A phenylalanine on a helix is the landmark of this site on the DUF327 domain-containing protein from Clostridia. Around it lie hydrophobic side chains, a loop bearing an isoleucine, and a helical stretch carrying aspartates. A 75-residue minibinder was altered against this surface one swap at a time. Every structure and binding outcome here is a prediction, with no experimental measurement behind it.

Target sequence: MEIQRINSNTPVKRDKPSIGEKKSFAQSFSFAKEKKNDEQLKRMLDDIKKKGNRLAITKCYADVKSYKNMIKEYLESVLSYMYDVKKDISFWQTQYFITVDVIDNKLEELTQALLENQGENIDIASTIDEISGLIVDIYK

Starting binder: NELRREFEEFKRDLRSIQDDYIKGDIESAYKKIKKLSKKQGIPFKPIYSPSKYKRYIRRMYVKLLAKYEKMKESL

Structure prediction before any mutation:
């Protein structure tokens, strides 16, 4: 019995079920709840395209971070969805990971260009268009 | 028979890595990539920056998939 936690800072010790079990169970639920259906994936893609258009205009580093995070979430959601649908190890996974690596490289180019502002050697709008095309190709 | 057993084990290992990657358990996926690469004779180079684990896992997974597909064709 851990009495110290009773008169103290967190209620964890007194009445708490096993925190490990709860945390582990909640993590499992969280991952399952994060799975997307086809309609949700299409909405995520539309949001990415809108953010890309904004980024091409604002050229703001904060917009790059948001754009990257949206793309990361989308790509992970597509992988989870297609992995559940296909059930088998297949050539699609090879193409997926090759394409994700290309997307990662282009996102890094954007990040560097916007951090440098004045020394930029890339066309930001063109790079965003290339990323959008790759993202569309990965999940049709 | 032994080739088929090795193939099914390889398949399970690949799925296990993918499951970890999808769940965001990147350190576990990295460790499994290390183990599977050694087992399959694919060079593994340690990455010391955890922020680079995801990219390395993806690149190694593509190499492992290539070997997996060759083994599948041998069946």
């Amino acid at each position: 019995m851990e009495i110290q936690r009773i008169n103290s800072n967190t209620p964890v010790k007194r009445d708490k079920p096993s925190i490990g079990e709860k945390k582990s169970f909640a993590q499992s639920f969280s991952f399952a709840k994060e799975k997307k259906n086809d309609e949700q994936l299409k909405r995520m893609l539309d949001d990415i395209k809108k953010k890309g258009n904004r980024l091409a205009i604002t050229k703001c580093y904060a917009d790059v971070k948001s754009y990257k995070n949206m793309i990361k979430e989308y790509l992970e959601s597509v992988l989870s969805y297609m992995y559940d649908v296909k059930k088998d190890i297949s050539f699609w996974q090879t193409q997926y990971f090759i394409t994700v690596d290309v997307i990662d490289n282009k996102l890094e180019e954007l990040t560097q260009a916007l951090l440098e502002n004045q020394g930029e050697n890339i066309d930001i709008a063109s790079t965003i268009d290339e990323i959008s095309g790759l993202i569309v190709d990965i999940y049709k | 028979n032994e080739l088929r057993r090795e193939f099914e084990e390889f398949k399970r290992d690949l799925r296990s890595i993918q499951d970890d990657y999808i769940k965001g358990d990147i350190e576990s996926a990295y460790k499994k990539i290390k183990k599977l690469s050694k087992k399959q004779g694919i060079p593994f180079k340690p990455i010391y920056s955890p922020s680079k684990y995801k990219r390395y896992i993806r690149r190694m997974y593509v190499k492992l998939l290539a070997k997996y597909e060759k083994m599948k064709e041998s069946l």

The binder met the target with its first and third helices. From helix 1, Lys11, Leu14 and Arg15 reached the target's loop at Lys87 to Ile89, while Gln18, Asp19, Tyr21 and Ile22 covered the patch formed by the target's Leu79, Ser80, Tyr83 and Phe97. From helix 3, Lys54, Arg58 and Arg59 paired with acidic target residues, and Tyr61, Val62, Leu65 and Tyr68 lay along the target from Phe97 and Ile98 back to Ile89. This design was the first running best.

## Candidate 1: R58F

The R58F variant was predicted to underperform the running best by a wide margin. Arg58, on binder helix 3, had rested against the target's Phe97 and Val100 and formed a salt bridge with Asp104. Arginine can do both because it has a hydrocarbon stem and a charged tip. Phenylalanine offers only the packing, which may explain why the variant could not be placed reliably on the target. The swap was dropped.

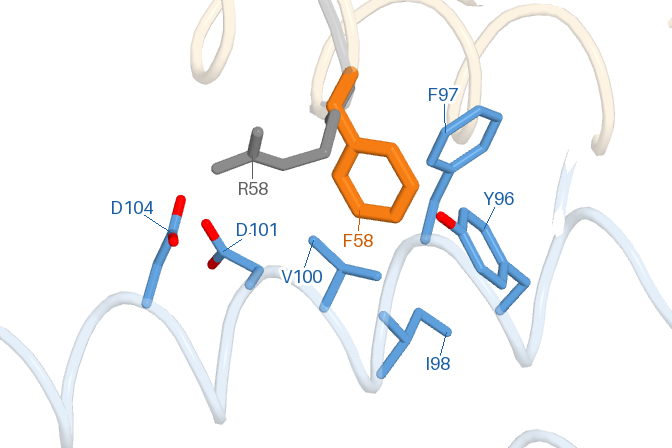
R58F is laid onto the earlier pose near target Phe97, Val100 and Asp104, with the old side chain gray, the new one orange and the target's residues blue. Dashes in these pictures mark polar contacts in a single prediction; the discussion ignores those that don't recur across predictions.

## Candidate 2: Y21W

Y21W was flagged as probably much looser than the running best. Tyr21, on binder helix 1, had lain against the target's Leu79 and Phe97. Tryptophan is also aromatic, but no dependable binding arrangement emerged with it. Its larger double ring may not fit a spot suited to tyrosine's shape and hydroxyl group, and tyrosine was retained.

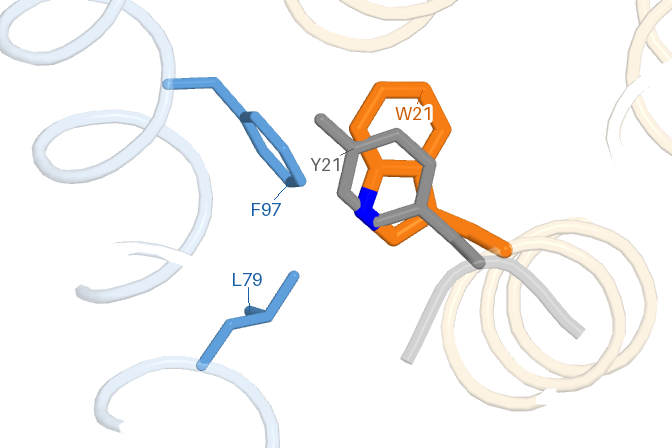
Y21W is shown beside target Leu79 and Phe97.

## Candidate 3: Y21R

The modelled complex with the Y21R variant held together far less tightly than the running best. The binder's flat ring against target Leu79 and Phe97 gave way to a flexible, charged chain, and the binder's position became uncertain. Those nonpolar neighbors would probably offer little compensation for stripping water from a charge. The swap was discarded.

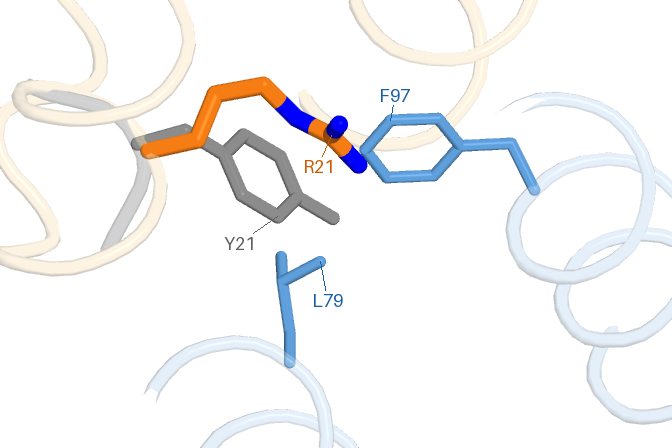
Y21R is overlaid on the earlier pose next to target Leu79 and Phe97.

## Candidate 4: R55L

Here R55L lowered predicted binding. Arg55, on binder helix 3, had only grazed the target's Asp101, Asp104 and Asn105, yet the leucine variant had no well-defined placement. Opposite charges attract even without a direct salt bridge, so the arginine may have helped simply by being near the aspartates. It stayed in the design.

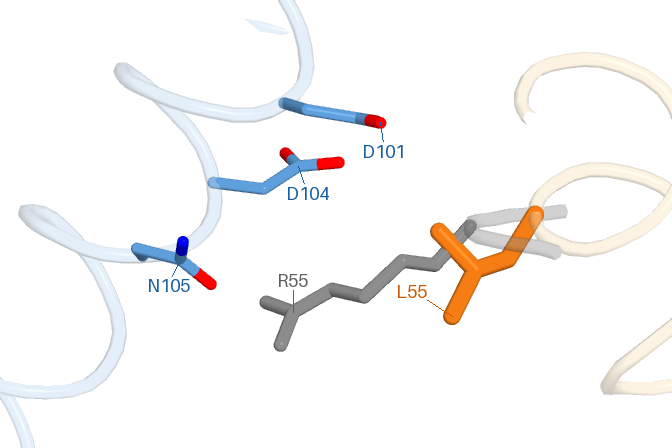
R55L appears with target Asp101, Asp104 and Asn105.

## Candidate 5: R59I

In the R59I variant, the computed bond with the target was much weaker than in the running best. Arg59, on binder helix 3, had leaned on the target's Asp101 and formed a salt bridge with it. Isoleucine is short, branched and unable to pair with a carboxylate. Its contacts could not be assigned with confidence, but the missing charge is a likely cause. The swap was not kept.

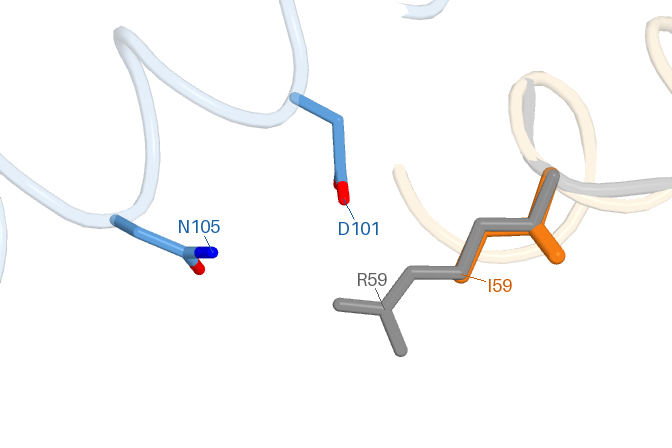
R59I is superimposed on the earlier pose near target Asp101 and Asn105.

## Candidate 6: L65M

L65M strengthened predicted binding to the target. Leu65, on binder helix 3, had touched the target's Gln93 and Thr94. Methionine instead reached Ile89 in the target's loop, while the binder's Val62 picked up contact with Thr94. Methionine is hydrophobic like leucine but longer and unbranched, which plausibly let it find a nonpolar partner. This variant became the running best.

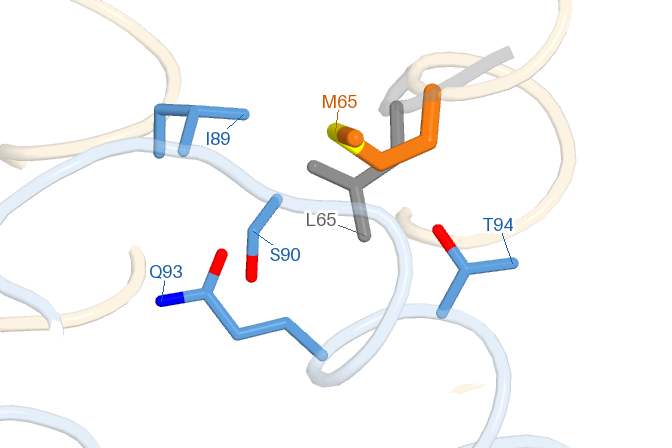
L65M is shown among target Ile89, Ser90, Gln93 and Thr94.

## Candidate 7: M65N

The M65N variant's predicted binding fell far short of the running best. The binder's Met65 had nestled against target Ile89, whereas asparagine left the arrangement of the complex in doubt. A short polar amide probably has neither the reach nor the greasy surface for that contact. Methionine was carried forward.

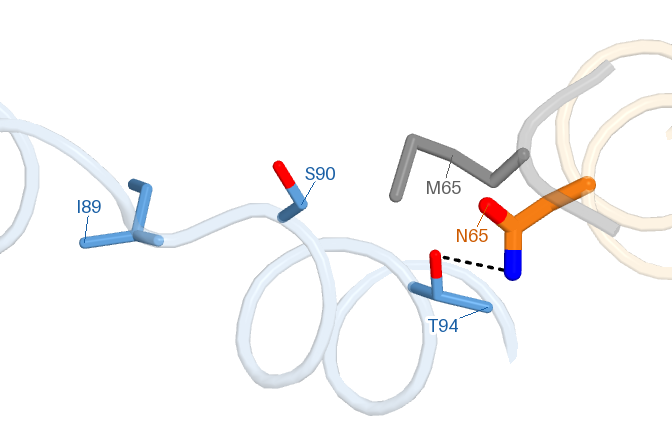
M65N appears beside target Ile89, Ser90 and Thr94.

## Candidate 8: Y21L

Y21L registered as probably far looser than the running best. Leucine might seem a reasonable partner for the target's Leu79 and Phe97, which the binder's Tyr21 had covered, but it yielded no trustworthy pose. Hydrophobicity alone apparently could not replace tyrosine's length, flat face and polar tip. The swap was set aside.

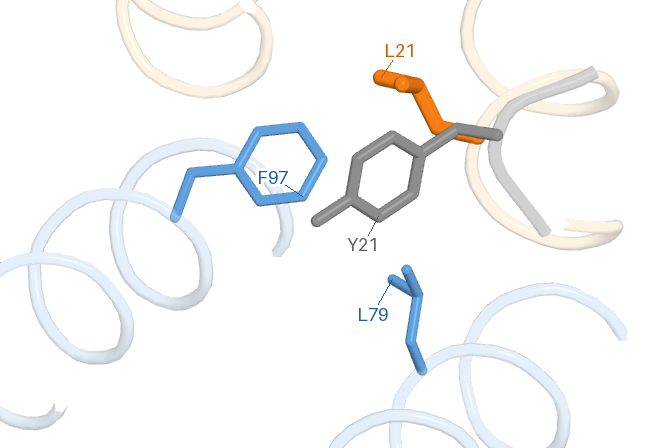
Y21L is laid onto the earlier pose beside target Leu79 and Phe97.

## Candidate 9: R55N

The target and the R55N variant were predicted to bind much less tightly than in the running best. Where the binder's Arg55 had brushed target Asp101, Asp104 and Asn105, asparagine brushed only Asp104, and the binder shifted. Over on helix 1, Gln18 left the target's Phe97 to touch and hydrogen-bond with Gln93, Asp19 lost its packing against target Tyr83, and Ile22 parted from target Ser80. A positive charge near the aspartates may therefore help hold the whole binder in register. Arg55 remained.

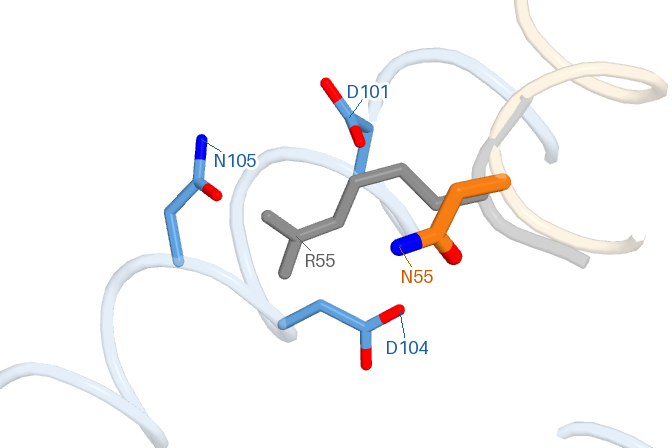
R55N is shown with target Asp101, Asp104 and Asn105.

## Candidate 10: I22F

Here I22F sharply lowered computed binding. Ile22, on binder helix 1, had fitted against the target's Leu79, Ser80 and Tyr83. Phenylalanine preserved the nonpolar character but gave no convincing complex. Its long, rigid ring may be a poor match for a surface that suits a compact, branched hydrocarbon. The running best was unchanged.

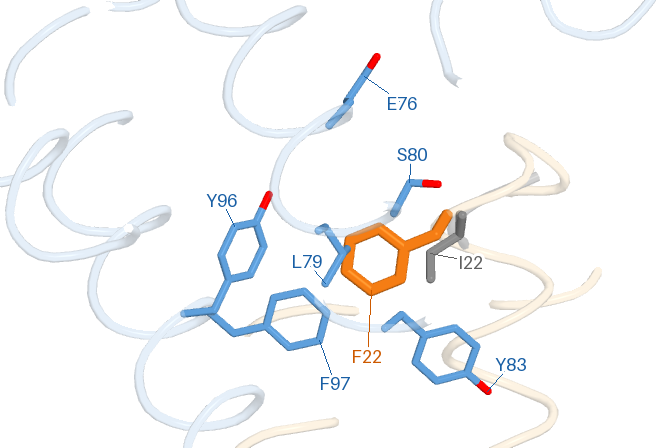
I22F is overlaid on the earlier pose among target residues including Leu79, Ser80, Tyr83 and Phe97.

## Candidate 11: Y21F

In the Y21F variant, the modelled hold on the target was far weaker than in the running best. The swap removed only the hydroxyl of the binder's Tyr21, keeping the ring that had met target Leu79 and Phe97, yet the binder could no longer be positioned with confidence. No hydrogen bond to the target had been seen for that hydroxyl, so the contacts do not explain the loss. Tyrosine was kept.

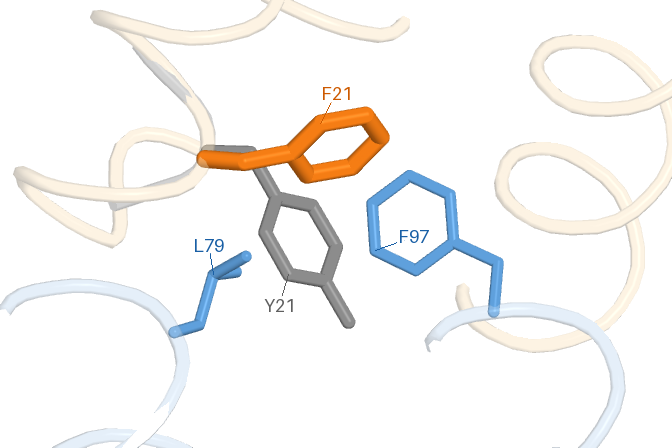
Y21F is superimposed on the earlier pose with target Leu79 and Phe97.

## Candidate 12: R58D

R58D greatly weakened predicted binding to the target. The swap cut back the binder side chain that had lain along target Phe97 and Val100, and reversed the charge that had paired with Asp104. No reliable pose resulted. Repulsion from the target's Asp101 and Asp104 probably compounded the loss of packing and salt bridge, and the swap was rejected.

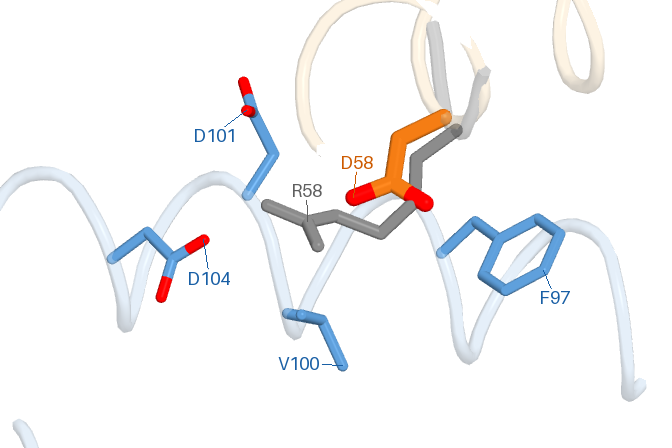
R58D is laid onto the earlier pose near target Phe97, Val100, Asp101 and Asp104.

## Candidate 13: L14K

The L14K variant heavily underperformed the running best in computed binding. Leu14, on binder helix 1, had made a hydrophobic contact with Ile89 in the target's loop. With lysine, it was unclear how the binder would sit. Lysine has a nonpolar stem, but its charged end prefers water and likely suits an isoleucine neighbor poorly. Leucine stayed.

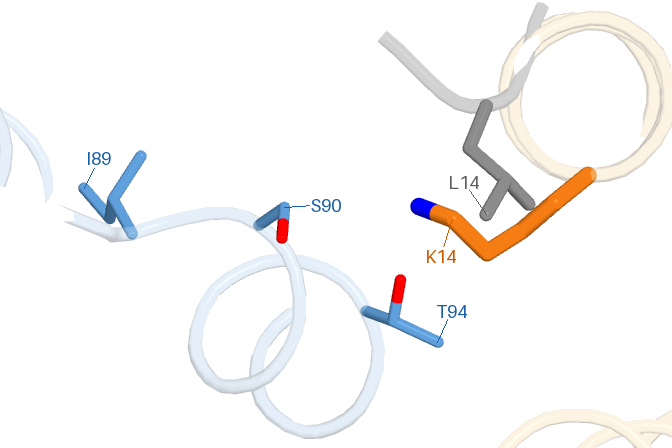
L14K appears near target Ile89, Ser90 and Thr94.

## Candidate 14: I22E

I22E was flagged as likely to bind far more loosely than the running best. The binder's Ile22 had covered target Leu79, Ser80 and Tyr83, and the glutamate variant found no clear footing. Burying a carboxylate there, without a positive partner, would probably be costly. Taken with I22F, this suggests that both shape and nonpolar character matter at this position. The swap was dropped.

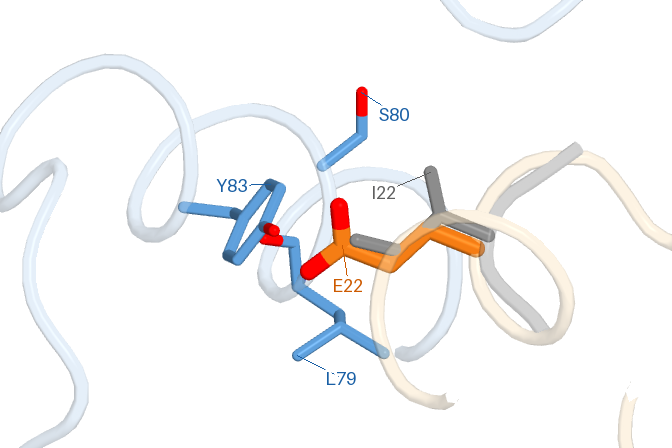
I22E is overlaid on the earlier pose beside target Leu79, Ser80 and Tyr83.

## Candidate 15: D19W

The predicted complex with the D19W variant was much less tight than the running best. In that design, Asp19 on binder helix 1 touched the target's Tyr83 and hydrogen-bonded to it. Tryptophan could in principle stack against a tyrosine, but no credible arrangement appeared. The added bulk or the loss of a hydrogen-bond acceptor may have been responsible. Aspartate was retained.

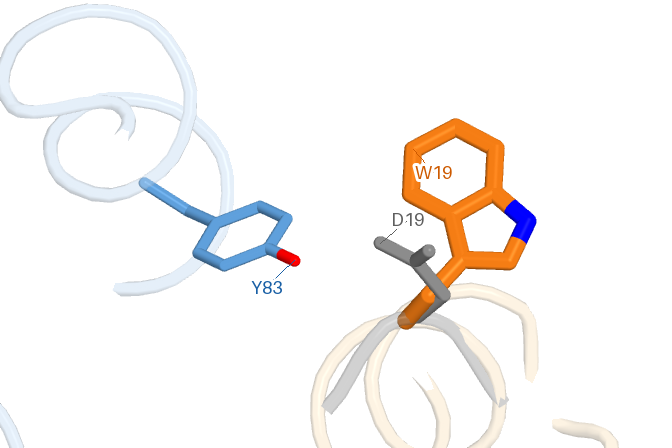
D19W is superimposed on the earlier pose next to target Tyr83.

## Candidate 16: R58S

Here R58S lowered modelled binding steeply, leaving the pose unresolved. Serine is too short to reproduce the packing of the binder's Arg58 against target Phe97 and Val100, and has no charge for Asp104. Aromatic, acidic and small polar replacements had now all fared poorly, which points to a need for length and positive charge together. Arg58 stayed.

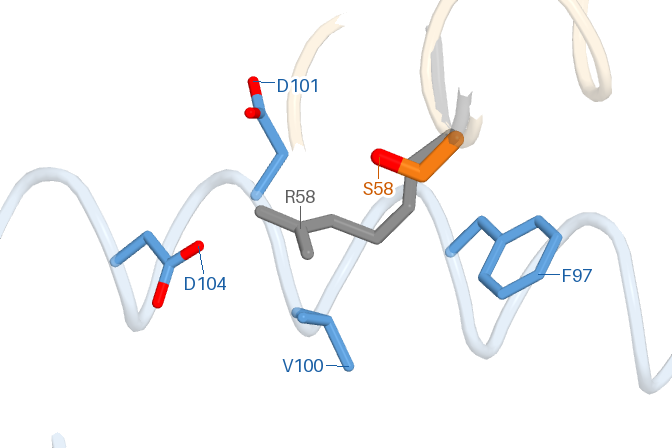
R58S is laid onto the earlier pose with target Phe97, Val100, Asp101 and Asp104.

## Candidate 17: K23F

In the K23F variant, attachment to the target was expected to be far weaker than in the running best. Lys23, on binder helix 1, had made only glancing contact with the target's Glu34, yet the phenylalanine variant could not be placed dependably. Lost charge attraction may have contributed, but so light a contact does not account for so large a drop. The swap was discarded.

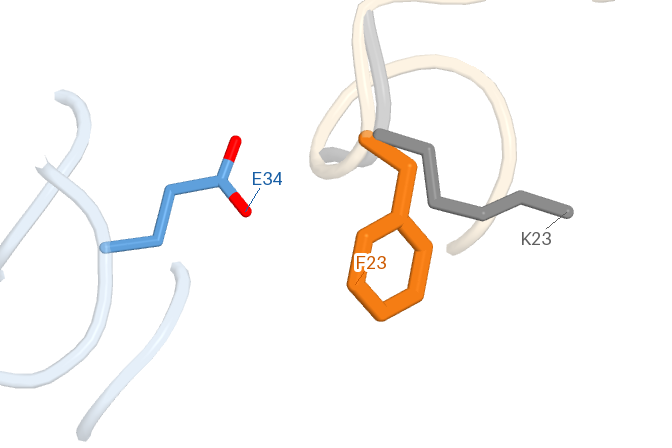
K23F is overlaid on the earlier pose near target Glu34.

## Candidate 18: R15H

R15H strengthened computed binding to the target. Arg15, on binder helix 1, had hydrogen-bonded to the backbone of target Lys87. Histidine instead hydrogen-bonded to the target's Tyr83 and settled against Tyr83, Asp88 and Ile89. Elsewhere, the binder's Met65 gained contact with target Ser90, while its Asp19 stopped packing against Tyr83. A compact ring that offers both a flat face and a hydrogen bond seems to suit this junction of helix and loop. R15H joined L65M in the running best.

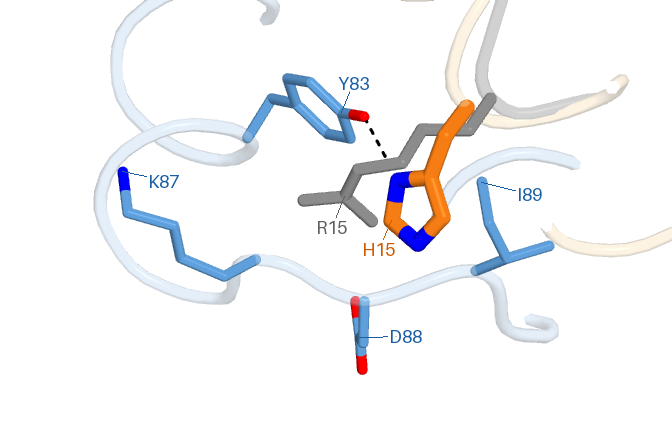
R15H is shown among target Tyr83, Lys87, Asp88 and Ile89.

## Candidate 19: Q18M

The Q18M variant was predicted to outperform the running best by a wide margin. Gln18, on binder helix 1, had sat against the target's Tyr83 and Phe97. Methionine kept those partners and added Leu79 and Gln93. The binder's Lys11 also gained contact with target Ile89, and its Tyr61 formed a hydrogen bond with target Gln93. Methionine is about as long as glutamine but has a nonpolar thioether in place of the amide, so it probably filled this hydrophobic patch without the cost of burying a polar group. The swap was kept.

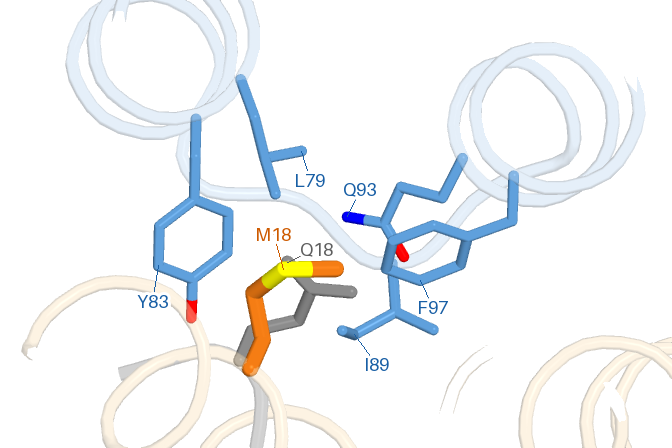
Q18M appears with target Leu79, Tyr83, Ile89, Gln93 and Phe97.

## What this target asks of a binder

The best design overall was R15H+Q18M+L65M. It was predicted to bind far better than the starting design, and its interface was modelled with confidence.

Final binder: NELRREFEEFKRDLHSIMDDYIKGDIESAYKKIKKLSKKQGIPFKPIYSPSKYKRYIRRMYVKLMAKYEKMKESL

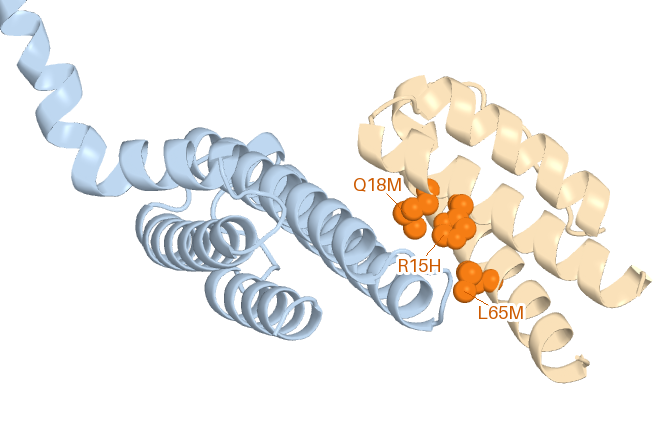
The whole final complex is shown with the target pale blue, the binder pale orange and the side chains of R15H+Q18M+L65M as orange spheres.

The predictions favor closely fitted, largely nonpolar cover over the target's Leu79, Tyr83 and Phe97. On the binder, that meant a flexible methionine at position 18, tyrosine specifically at 21 and a compact isoleucine at 22. The binder's Tyr61 and Val62 extended this cover across target Gln93, Thr94, Phe97 and Ile98, though neither was varied.

Around the target's Ile89, the predictions favor hydrophobic binder side chains, with leucine at 14 and the longer methionine at 65. Histidine at 15 linked that loop to the target's Tyr83 through packing and a hydrogen bond. Facing the target's Asp101 and Asp104, they favor long, positive side chains: the binder's Arg58 and Arg59 for salt bridges, and Arg55 despite its light contact.

The predictions argue against removing those positive charges, placing a charge at binder positions 14, 21 or 22, or putting a short polar residue at 65. They also discourage adding aromatic bulk just because the site contains aromatic residues, since it fared poorly at positions 19, 21, 22, 23 and 58. The modelled gains came from side chains of moderate size that better matched the nearby surface while leaving the arginines of helix 3 in place.